The starting design is a nanobody of 123 residues that sits against a loop-rich, largely acidic face of its target, a plasmid pRiA4b Orf3-like domain-containing protein from Rhodospirillales.

Target sequence: MNTPASKPKPTLRLRVTMSGVRGMSRDIEIPASHSLAGLAKAIIGSMGWYFDHAYGFYDALGYHIHDSTVRYELFADMGDDGFMDDGPPAKSVKRAKVGQVFTAPGDKWQFLFDYGDDHRFFVEALGFEEVEIGVKYPRVLARKGKAPPQYPPEDDEDYDEED

Starting design: QVQLVESGGGLAKPGGSLRLSCVATGTISNVISMGWYRQAPGKDRELVAEIYSRGITLYADSVKGRFTISRDDAKNAVYLQMSDLKSEDTAVYYCNIRIRRGGGSSGRRYSYWGQGTRVTVSS

Predicted structure:
Amino acid sequence: MNTPASKPKPTLRLRVTMSGVRGMSRDIEIPASHSLAGLAKAIIGSMGWYFDHAYGFYDALGYHIHDSTVRYELFADMGDDGFMDDGPPAKSVKRAKVGQVFTAPGDKWQFLFDYGDDHRFFVEALGFEEVEIGVKYPRVLARKGKAPPQYPPEDDEDYDEED
Amino acid sequence: QVQLVESGGGLAKPGGSLRLSCVATGTISNVISMGWYRQAPGKDRELVAEIYSRGITLYADSVKGRFTISRDDAKNAVYLQMSDLKSEDTAVYYCNIRIRRGGGSSGRRYSYWGQGTRVTVSS
């Protein structure tokens, strides 16, 4: 009697958009078992940027990230309770899995990269697929529009967030 | 409104040490971070080290264990102690400060850069 075959491991299709940047998106496929740190690297890589700053994922979608009830930050992996002094302690991005954070289509989180430049992205689960043998993950499924430069010239700061 | 003055660059031999200093002057409030970036000829600017106002530090993988960033809040200064220098560390090094003006997370972010200090490590 053969042991039942292992169930295929799920992947997520995630759509990434950037606050204040119209007509730009990236669709990323990543296994549910991959870390939020792995997702952060994939997002920034899809923009053609260097993965060189601290970052976090926030369940609040508004401008005020401190409204979040759950937050995952690189700072938690560096022996700190998080970027902000108050609220619940930040959770590890290296230990948290993408599938624990995005559990259903339509789940949407804010990704903040570089607390100095305050780059804000929205990450939305589009659906689930199965891991394919021989495919390298994470992968970019679709690219729409041009990402802004990470370090624009000194007199060209067109992407300031407005209230 | 903010000026950054770097110093401490120069020529070093492989395995040697240098200490970079940067002093920020002007209207300095609500500092998010200070840091050091570098740019070698023909390459993009890259983060070397960053220190946040609460003291958390980040380092590029290529410099971990060799470089140490530190900060003197009284002087609005940031330092980069570079040890075990390698030819790959040859670059112009730029100081950076990132500040928020206005309240909370709604405040507008500003980034200021120094003019750079050259570090040359001869192999």
């Amino acid at each position: 009697m053969n042991t039942p075959a292992s169930k295929p491991k799920p992947t997520l299709r995630l759509r990434v958009t950037m606050s204040g940047v119209r007509g730009m998106s990236r669709d990323i496929e990543i296994p549910a078992s991959h870390s939020l740190a792995g997702l952060a690297k994939a997002i920034i890589g899809s923009m053609g940027w260097y993965f060189d700053h601290a970052y976090g994922f926030y369940d609040a979608l508004g401008y005020h990230i401190h409204d979040s009830t759950v937050r995952y930050e690189l700072f938690a992996d560096m022996g700190d309770d998080g970027f902000m002094d108050d609220g619940p302690p930040a959770k590890s991005v290296k230990r948290a899995k993408v599938g624990q954070v995005f559990t259903a289509p339509g789940d949407k989180w804010q990704f903040l990269f570089d607390y100095g430049d305050d780059h804000r992205f929205f990450v939305e689960a589009l659906g689930f697929e199965e891991v394919e043998i021989g495919v390298k993950y994470p992968r970019v499924l679709a690219r729409k529009g041009k990402a802004p430069p990470q370090y624009p010239p000194e007199d060209d700061e067109d992407y300031d967030e407005e209230d | 409104q903010v000026q950054l003055v770097e110093s401490g660059g120069g020529l070093a031999k492989p395995g040697g040490s240098l200490r970079l200093s940067c002093v920020a002057t002007g209207t300095i409030s609500n500092v998010i971070s200070m840091g050091w970036y570098r740019q070698a000829p023909g390459k993009d600017r890259e983060l070397v080290a960053e220190i946040y106002s609460r003291g958390i530090t980040l380092y590029a993988d290529s410099v971990k264990g060799r470089f140490t960033i530190s900060r003197d809040d009284a002087k609005n200064a940031v330092y980069l102690q570079m040890s075990d220098l390698k030819s790959e560390d040859t670059a112009v090094y730029y100081c950076n400060i990132r500040i928020r003006r206005g309240g909370g997370s709604s405040g507008r972010r500003y980034s200021y850069w120094g003019q750079g200090t050259r570090v040359t490590v001869s192999s």

Residues are numbered sequentially along each chain, not by an antibody scheme. The binder's CDR2 loop lays Y52, I56 and L58 over a hydrophobic patch formed by target A54, F75 and M78. In CDR3, R98 pairs with target D114 and D117, and R109 with target D118, while binder Y37 and E50 hydrogen-bond to target H53.

All structures and binding outcomes here are computed; none has been measured. Each variant is built on the best design so far, called the parent.

## Position 33 in CDR1

What happens with S33N, which replaces a serine that has no steady contact with the target? The variant is predicted to bind better and becomes the parent. The asparagine only grazes target G116, and some contacts elsewhere disappear, including the hydrogen bond from binder Y37 to target H53. The contacts do not explain the gain.

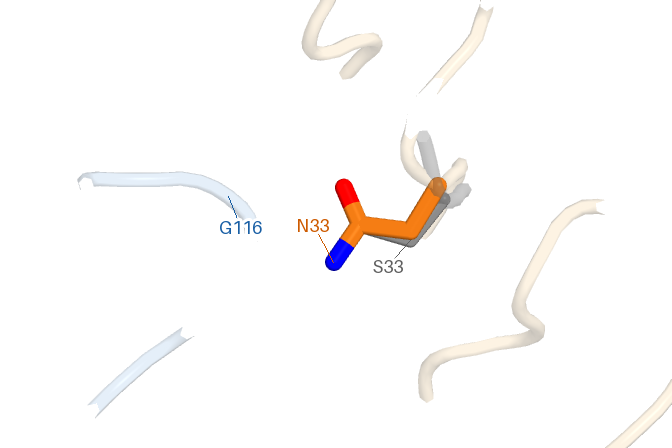
S33N beside target G116, with the old side chain in gray, the new one in orange and the target in blue. These views use one predicted model apiece and draw its polar contacts as dashes; the discussion ignores those that don't recur across predictions.

## Position 57 in CDR2

Binder T57 just brushes target M78, so how does the more hydrophobic T57L fare? Predicted binding is reduced, and threonine stays. The variant cannot be placed reliably on the target. Possibly the β-branched threonine helps shape the strand that presents binder I56 and L58.

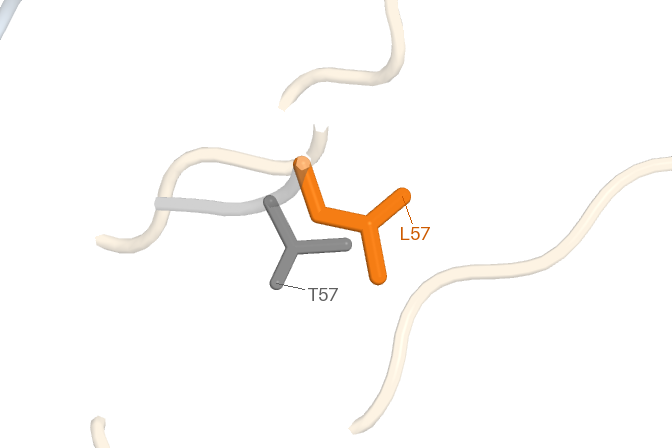
T57L, with no target residue near enough to be drawn.

## Lysine at position 98

Binder R98 forms salt bridges with target D114 and D117 and rests against G116. Does R98K, which keeps the charge, make a difference? Predicted binding is essentially unchanged, so the parent keeps arginine. The lysine contacts target G116 and pairs with D117 but no longer bridges to D114, suggesting that either cation serves in this pose.

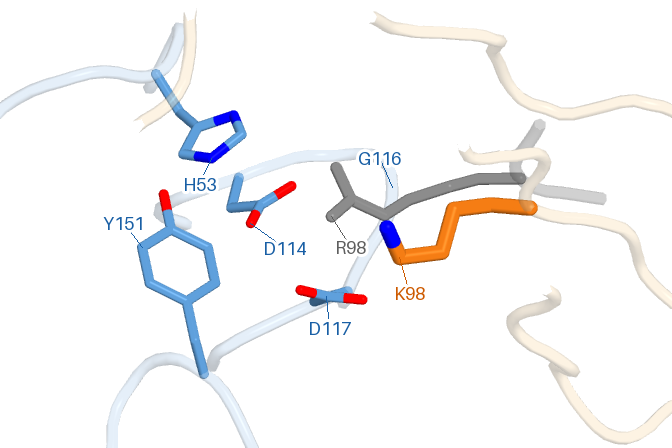
R98K among target H53, D114, G116, D117 and Y151.

## Aromatic rings in CDR3

Binder R108 has no steady partner, while R109 pairs with target D118 near the like-charged target R120. What follows from R108W+R109Y? Predicted affinity falls sharply, and the pair is dropped. No dependable pose emerges. Removing positive charge beside an acidic surface is a plausible cause, though the bulky rings may also matter.

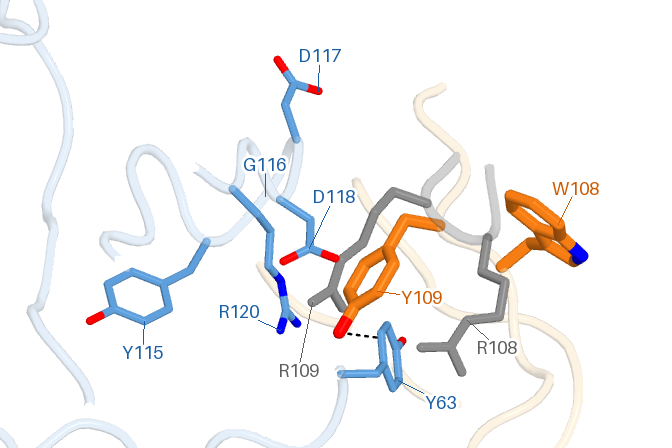
R108W+R109Y with target Y63, Y115 through D118, and R120.

## Positions 100 and 109

What about R100L+R109Q, which replaces an arginine that lightly touches target Y63 and the one paired with target D118? This variant is predicted to bind worse, and the parent stands. Its placement is uncertain. Glutamine can hydrogen-bond but cannot form a salt bridge, which may contribute, although the two swaps cannot be judged separately.

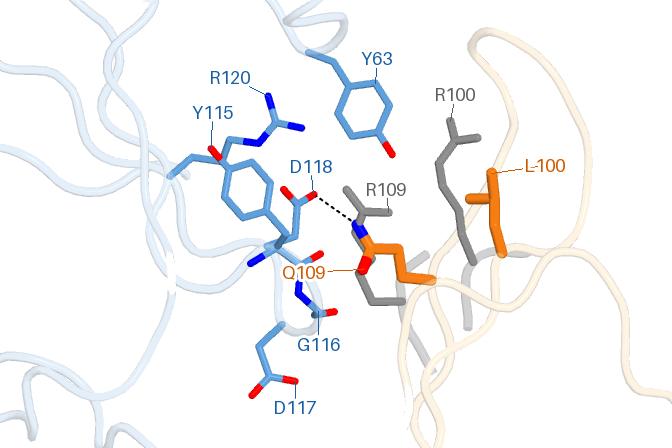
R100L+R109Q near target Y63, D117, D118 and R120.

## Positions 111 and 112

Neither S111 nor Y112 of the binder holds a steady contact here. How does the design respond to S111I+Y112L? Predicted affinity falls, and neither swap is kept. The modelling settles on no pose, and the parent's contacts offer no explanation. Perhaps these residues influence how the base of CDR3 folds.

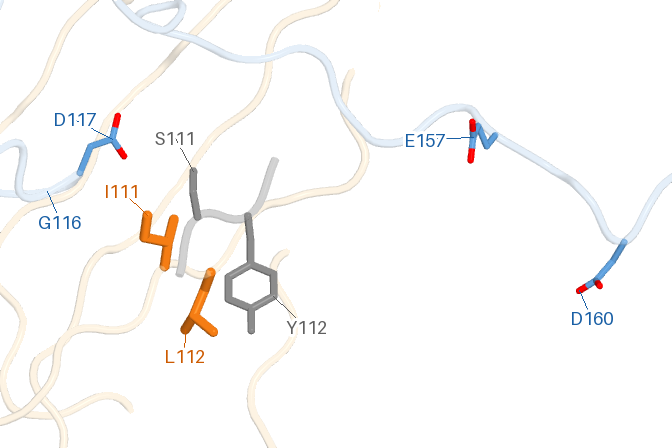
S111I+Y112L with target G116, D117, E157 and D160.

## Two charged residues in CDR2

Binder E50 hydrogen-bonds to target H53, and binder R54 engages target D80, D85 and the backbone of G82. What does E50T+R54K do? Predicted binding is greatly reduced, so the parent remains. There is no trustworthy structure to inspect. Threonine may be too short to reach the histidine, or lysine may not reproduce arginine's spread of hydrogen bonds.

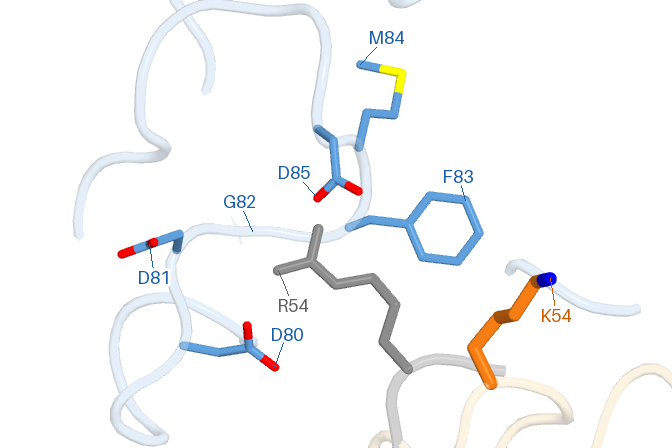
The R54K swap beside the target stretch from D80 to D85.

## Histidine at position 112

What if binder Y112, with no steady partner, changes alone, as Y112H? Predicted affinity stays about level, and tyrosine is retained. Histidine finds no lasting contact either. The position appears to tolerate another polar ring in this parent, which does not tell us whether leucine caused the earlier decline.

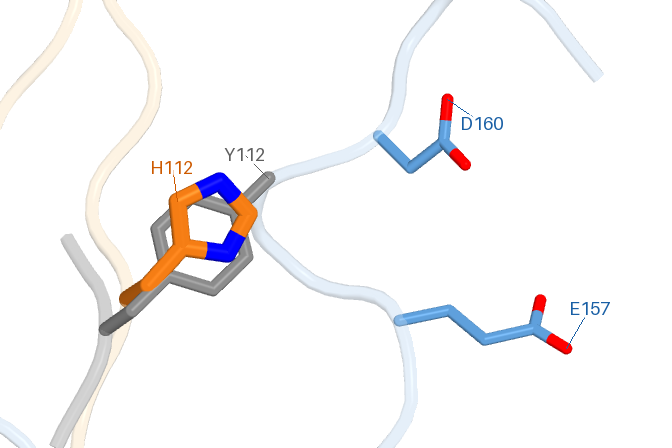
Y112H with target E157 and D160.

## Histidine at position 58

Binder L58 nestles against target H53, A54 and M78. How does histidine fare here, in L58H? The variant is predicted to bind worse and is set aside. It has no well-defined pose, but a flat, polar ring is probably a poor substitute for leucine in this mostly nonpolar niche.

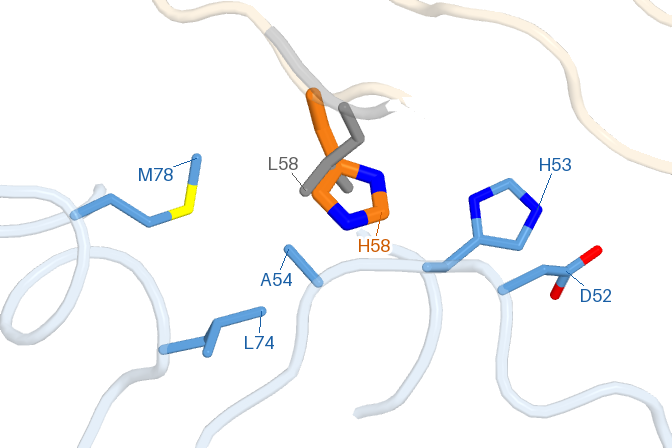
L58H among target D52, H53, A54, L74 and M78.

## Positions 52 and 58

Binder Y52 leans on target F75, and binder L58 on target H53, A54 and M78. What comes of Y52I+L58V, which puts smaller hydrophobic side chains at both? Predicted affinity falls steeply, and both original residues stay. No reliable complex results. The patch may need side chains of a particular reach and shape, though either swap could be responsible.

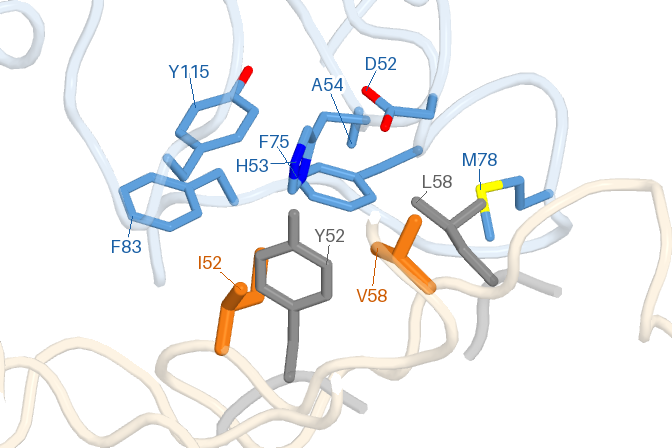
Y52I+L58V with target H53, A54, F75, M78, F83 and Y115.

## Valine at position 109

Binder R109 is attracted to target D118 but also lies close to target R120. Which way does R109V tip the balance? Predicted binding is reduced, and arginine stays. Valine merely skims target Y115 and G116, and the salt bridge is gone. This single swap suggests that the pairing is worth more than any relief from the neighbouring positive charge.

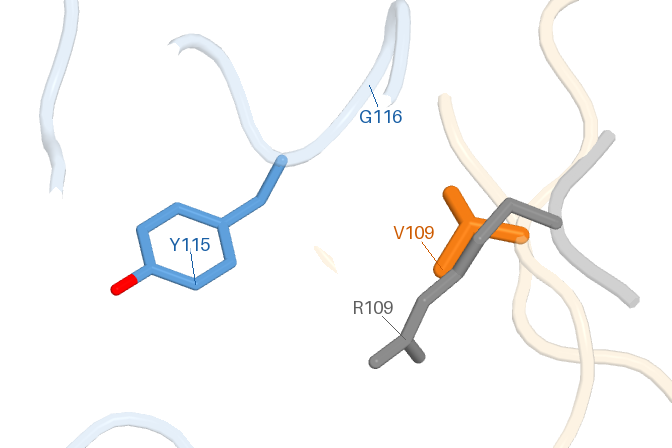
R109V near target Y115 and G116, with the old binder laid onto the new pose.

## Positions 58 and 111

L58V+S111Y shortens the leucine lying against target H53, A54 and M78 and enlarges a serine with no steady partner. What is the net effect? The design is predicted to bind much worse and is discarded. Its pose is unresolved. Both variants containing L58V fare very poorly, which casts suspicion on the valine, but neither tests it alone.

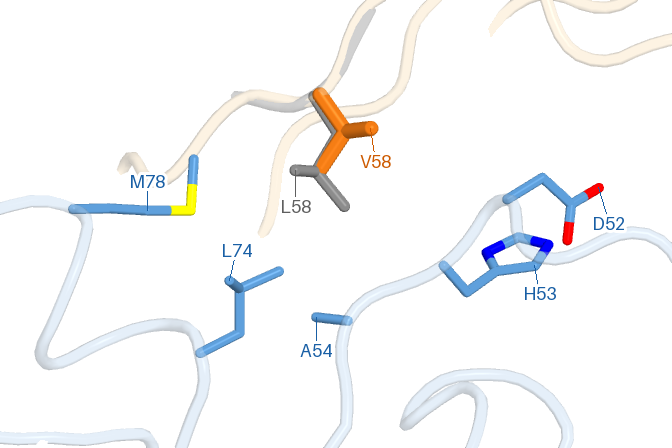
L58V near target H53, A54, L74 and M78, with the variant laid onto the earlier design's pose.

## Positions 54 and 56

Binder R54 pairs with target D80 and D85 and bonds to the G82 backbone, while binder I56 lies against target F75, M78 and D80. Where does R54H+I56K lead? Predicted affinity rises greatly, and this variant, which also carries S33N, becomes the parent.

The pose shifts. K56 takes over the salt bridges to target D80 and D85 and the bond to G82, while H54 rests against target F83 and hydrogen-bonds to its backbone. In the framework, R45 gains a salt bridge to target D52, although Y37 loses its contact with target Y151. A likely reading is that moving the positive charge to position 56 satisfies the acidic loop while freeing position 54 to meet an aromatic neighbour. The credit belongs to the pair.

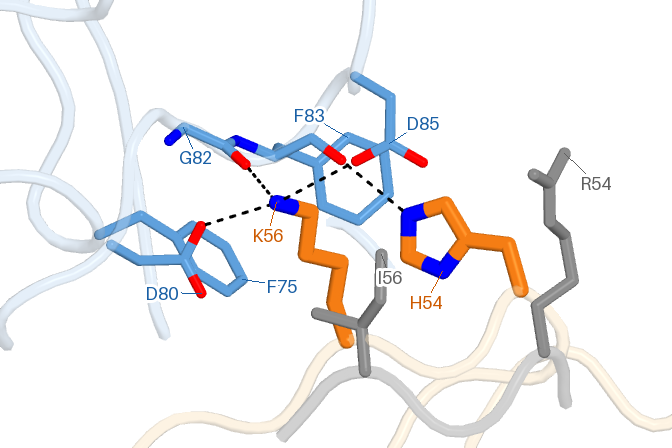
R54H+I56K with target F75, D80, G82, F83 and D85, the old binder laid onto the new pose.

## Position 98 in the shifted pose

Binder R98 now hydrogen-bonds to target H53, besides pairing with D114 and D117 and touching G116. What does R98K do in this setting? Predicted binding is improved, and the swap joins the parent.

This time lysine holds both salt bridges and lies against target G116 and D117. Binder Y37 regains its hydrogen bond to target H53, and binder Y59 bonds to the backbone of target M78 as binder K64 lets go of it. The slimmer cation may let the shifted interface settle more closely. A swap that is neutral in one parent can matter in another.

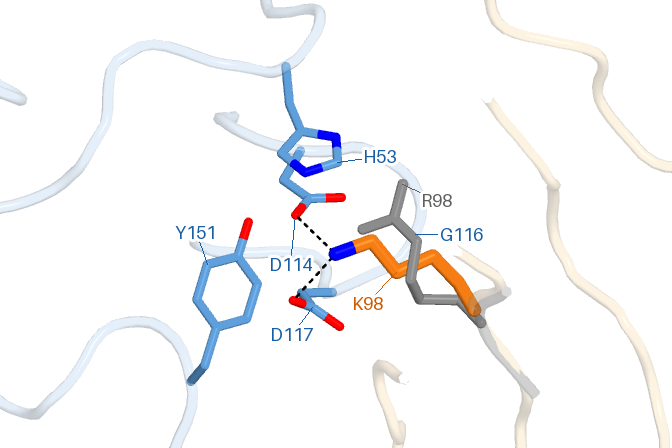
R98K with target H53, D114, G116, D117 and Y151.

## Proline at position 108

In this parent, binder R108 forms a salt bridge with target D155. How does R108P compare? It is predicted to bind about as well, and is not carried forward. Proline makes no steady contact, but binder S111 gains a hydrogen bond to target D117, and binder K98 presses against target D114. These may offset the lost bridge, or the bridge may contribute little.

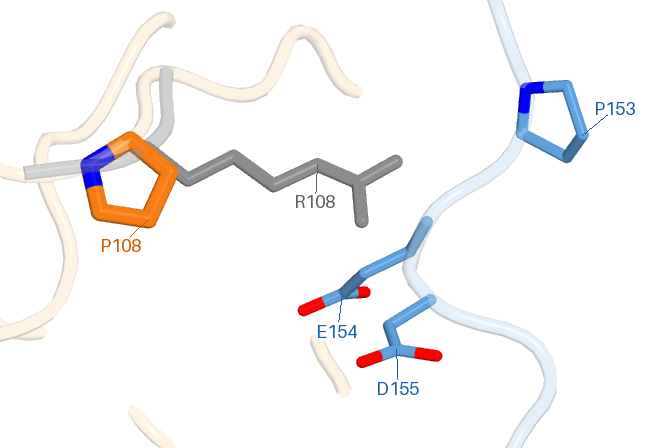
R108P beside target P153, E154 and D155.

## Charges in place of tyrosines

Binder Y52 now sits among target F75, F83 and Y115, and binder Y112 touches and hydrogen-bonds to target E154. What results from Y52D+Y112R? Predicted binding is heavily reduced, and both tyrosines stay. No credible pose is found. Aspartate would put a negative charge into an aromatic cluster on an acidic target, making it the likelier cause, but the arginine's share is unknown.

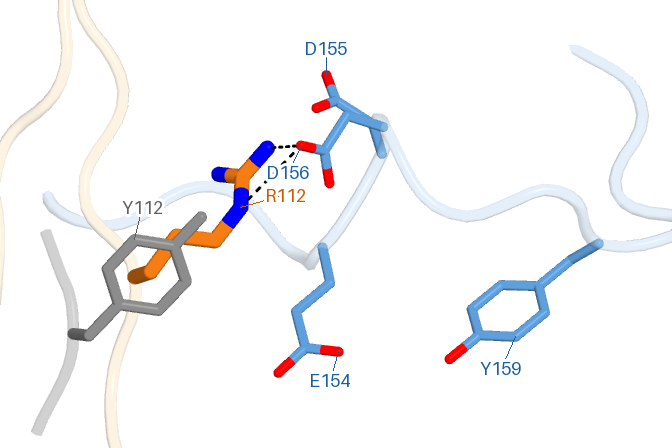
The Y112R swap with target E154, D155, D156 and Y159.

## Valine at position 110

Binder Y110 lies against target E154. What is the effect of Y110V? Predicted affinity falls, so tyrosine is kept. Valine makes no lasting contact with the target, probably because it is too short to cover the distance that the ring spans.

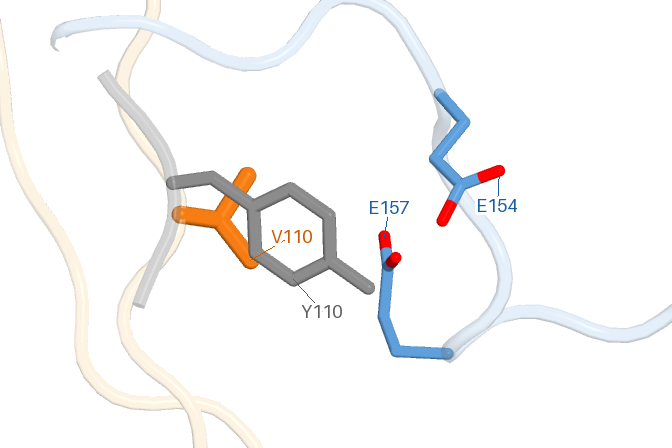
Y110V with target E154 and E157.

## Isoleucine at position 58

Binder L58 now fits against target L74, F75, M78 and G79. Does the target distinguish leucine from its isomer in L58I? The variant is predicted to bind far worse, and leucine stays.

Isoleucine contacts target A54, F75 and M78 in a shifted pose. The bonds from binder Y37 to target H53 and from binder R45 to target D52 are lost, and binder E50 comes close to the like-charged target D114. Branching nearer the backbone seems to change how the whole nanobody is seated.

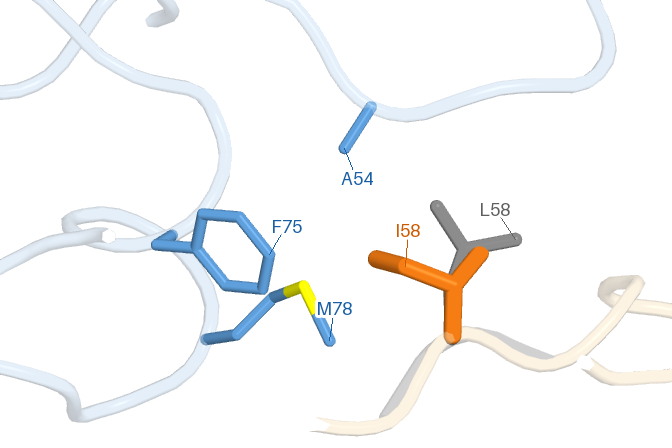
L58I against target A54, F75 and M78, with the old binder laid onto the new pose.

## What this target wants

The best design overall carries S33N+R54H+I56K+R98K and is predicted to bind far better than the starting design, with a confidently modelled interface.

Final design: QVQLVESGGGLAKPGGSLRLSCVATGTISNVINMGWYRQAPGKDRELVAEIYSHGKTLYADSVKGRFTISRDDAKNAVYLQMSDLKSEDTAVYYCNIKIRRGGGSSGRRYSYWGQGTRVTVSS

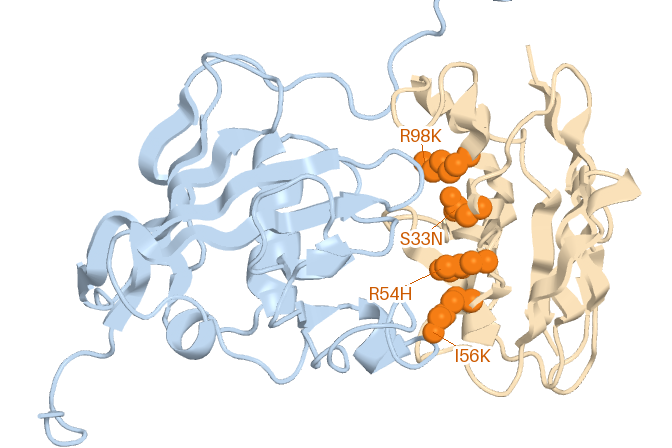
The whole final complex, with the target in pale blue, the binder in pale orange and the side chains that differ from the start as orange spheres.

The predictions favor a closely fitted hydrophobic centre, with binder Y52 among target F75, F83 and Y115, and binder L58 against target L74, F75 and M78. Every variant that replaces this leucine is predicted to bind worse.

Around that centre, they favor well-placed positive charges: binder K56 at the target's D80 to D85 loop, together with binder H54 against target F83; binder K98 at target D114 and D117, once that CDR2 pair is present; and binder R109 at target D118. Tyrosine is preferred to valine at binder position 110, and asparagine to serine at 33, the latter for no evident reason. Binder Y37 and E50 at target H53, and binder R45 at target D52, add polar contacts, though none is tested alone.

The predictions argue against β-branched or polar side chains at binder position 58 and against removing the charge at 109. They also caution against giving up the ring at 52, although that evidence comes only from paired swaps.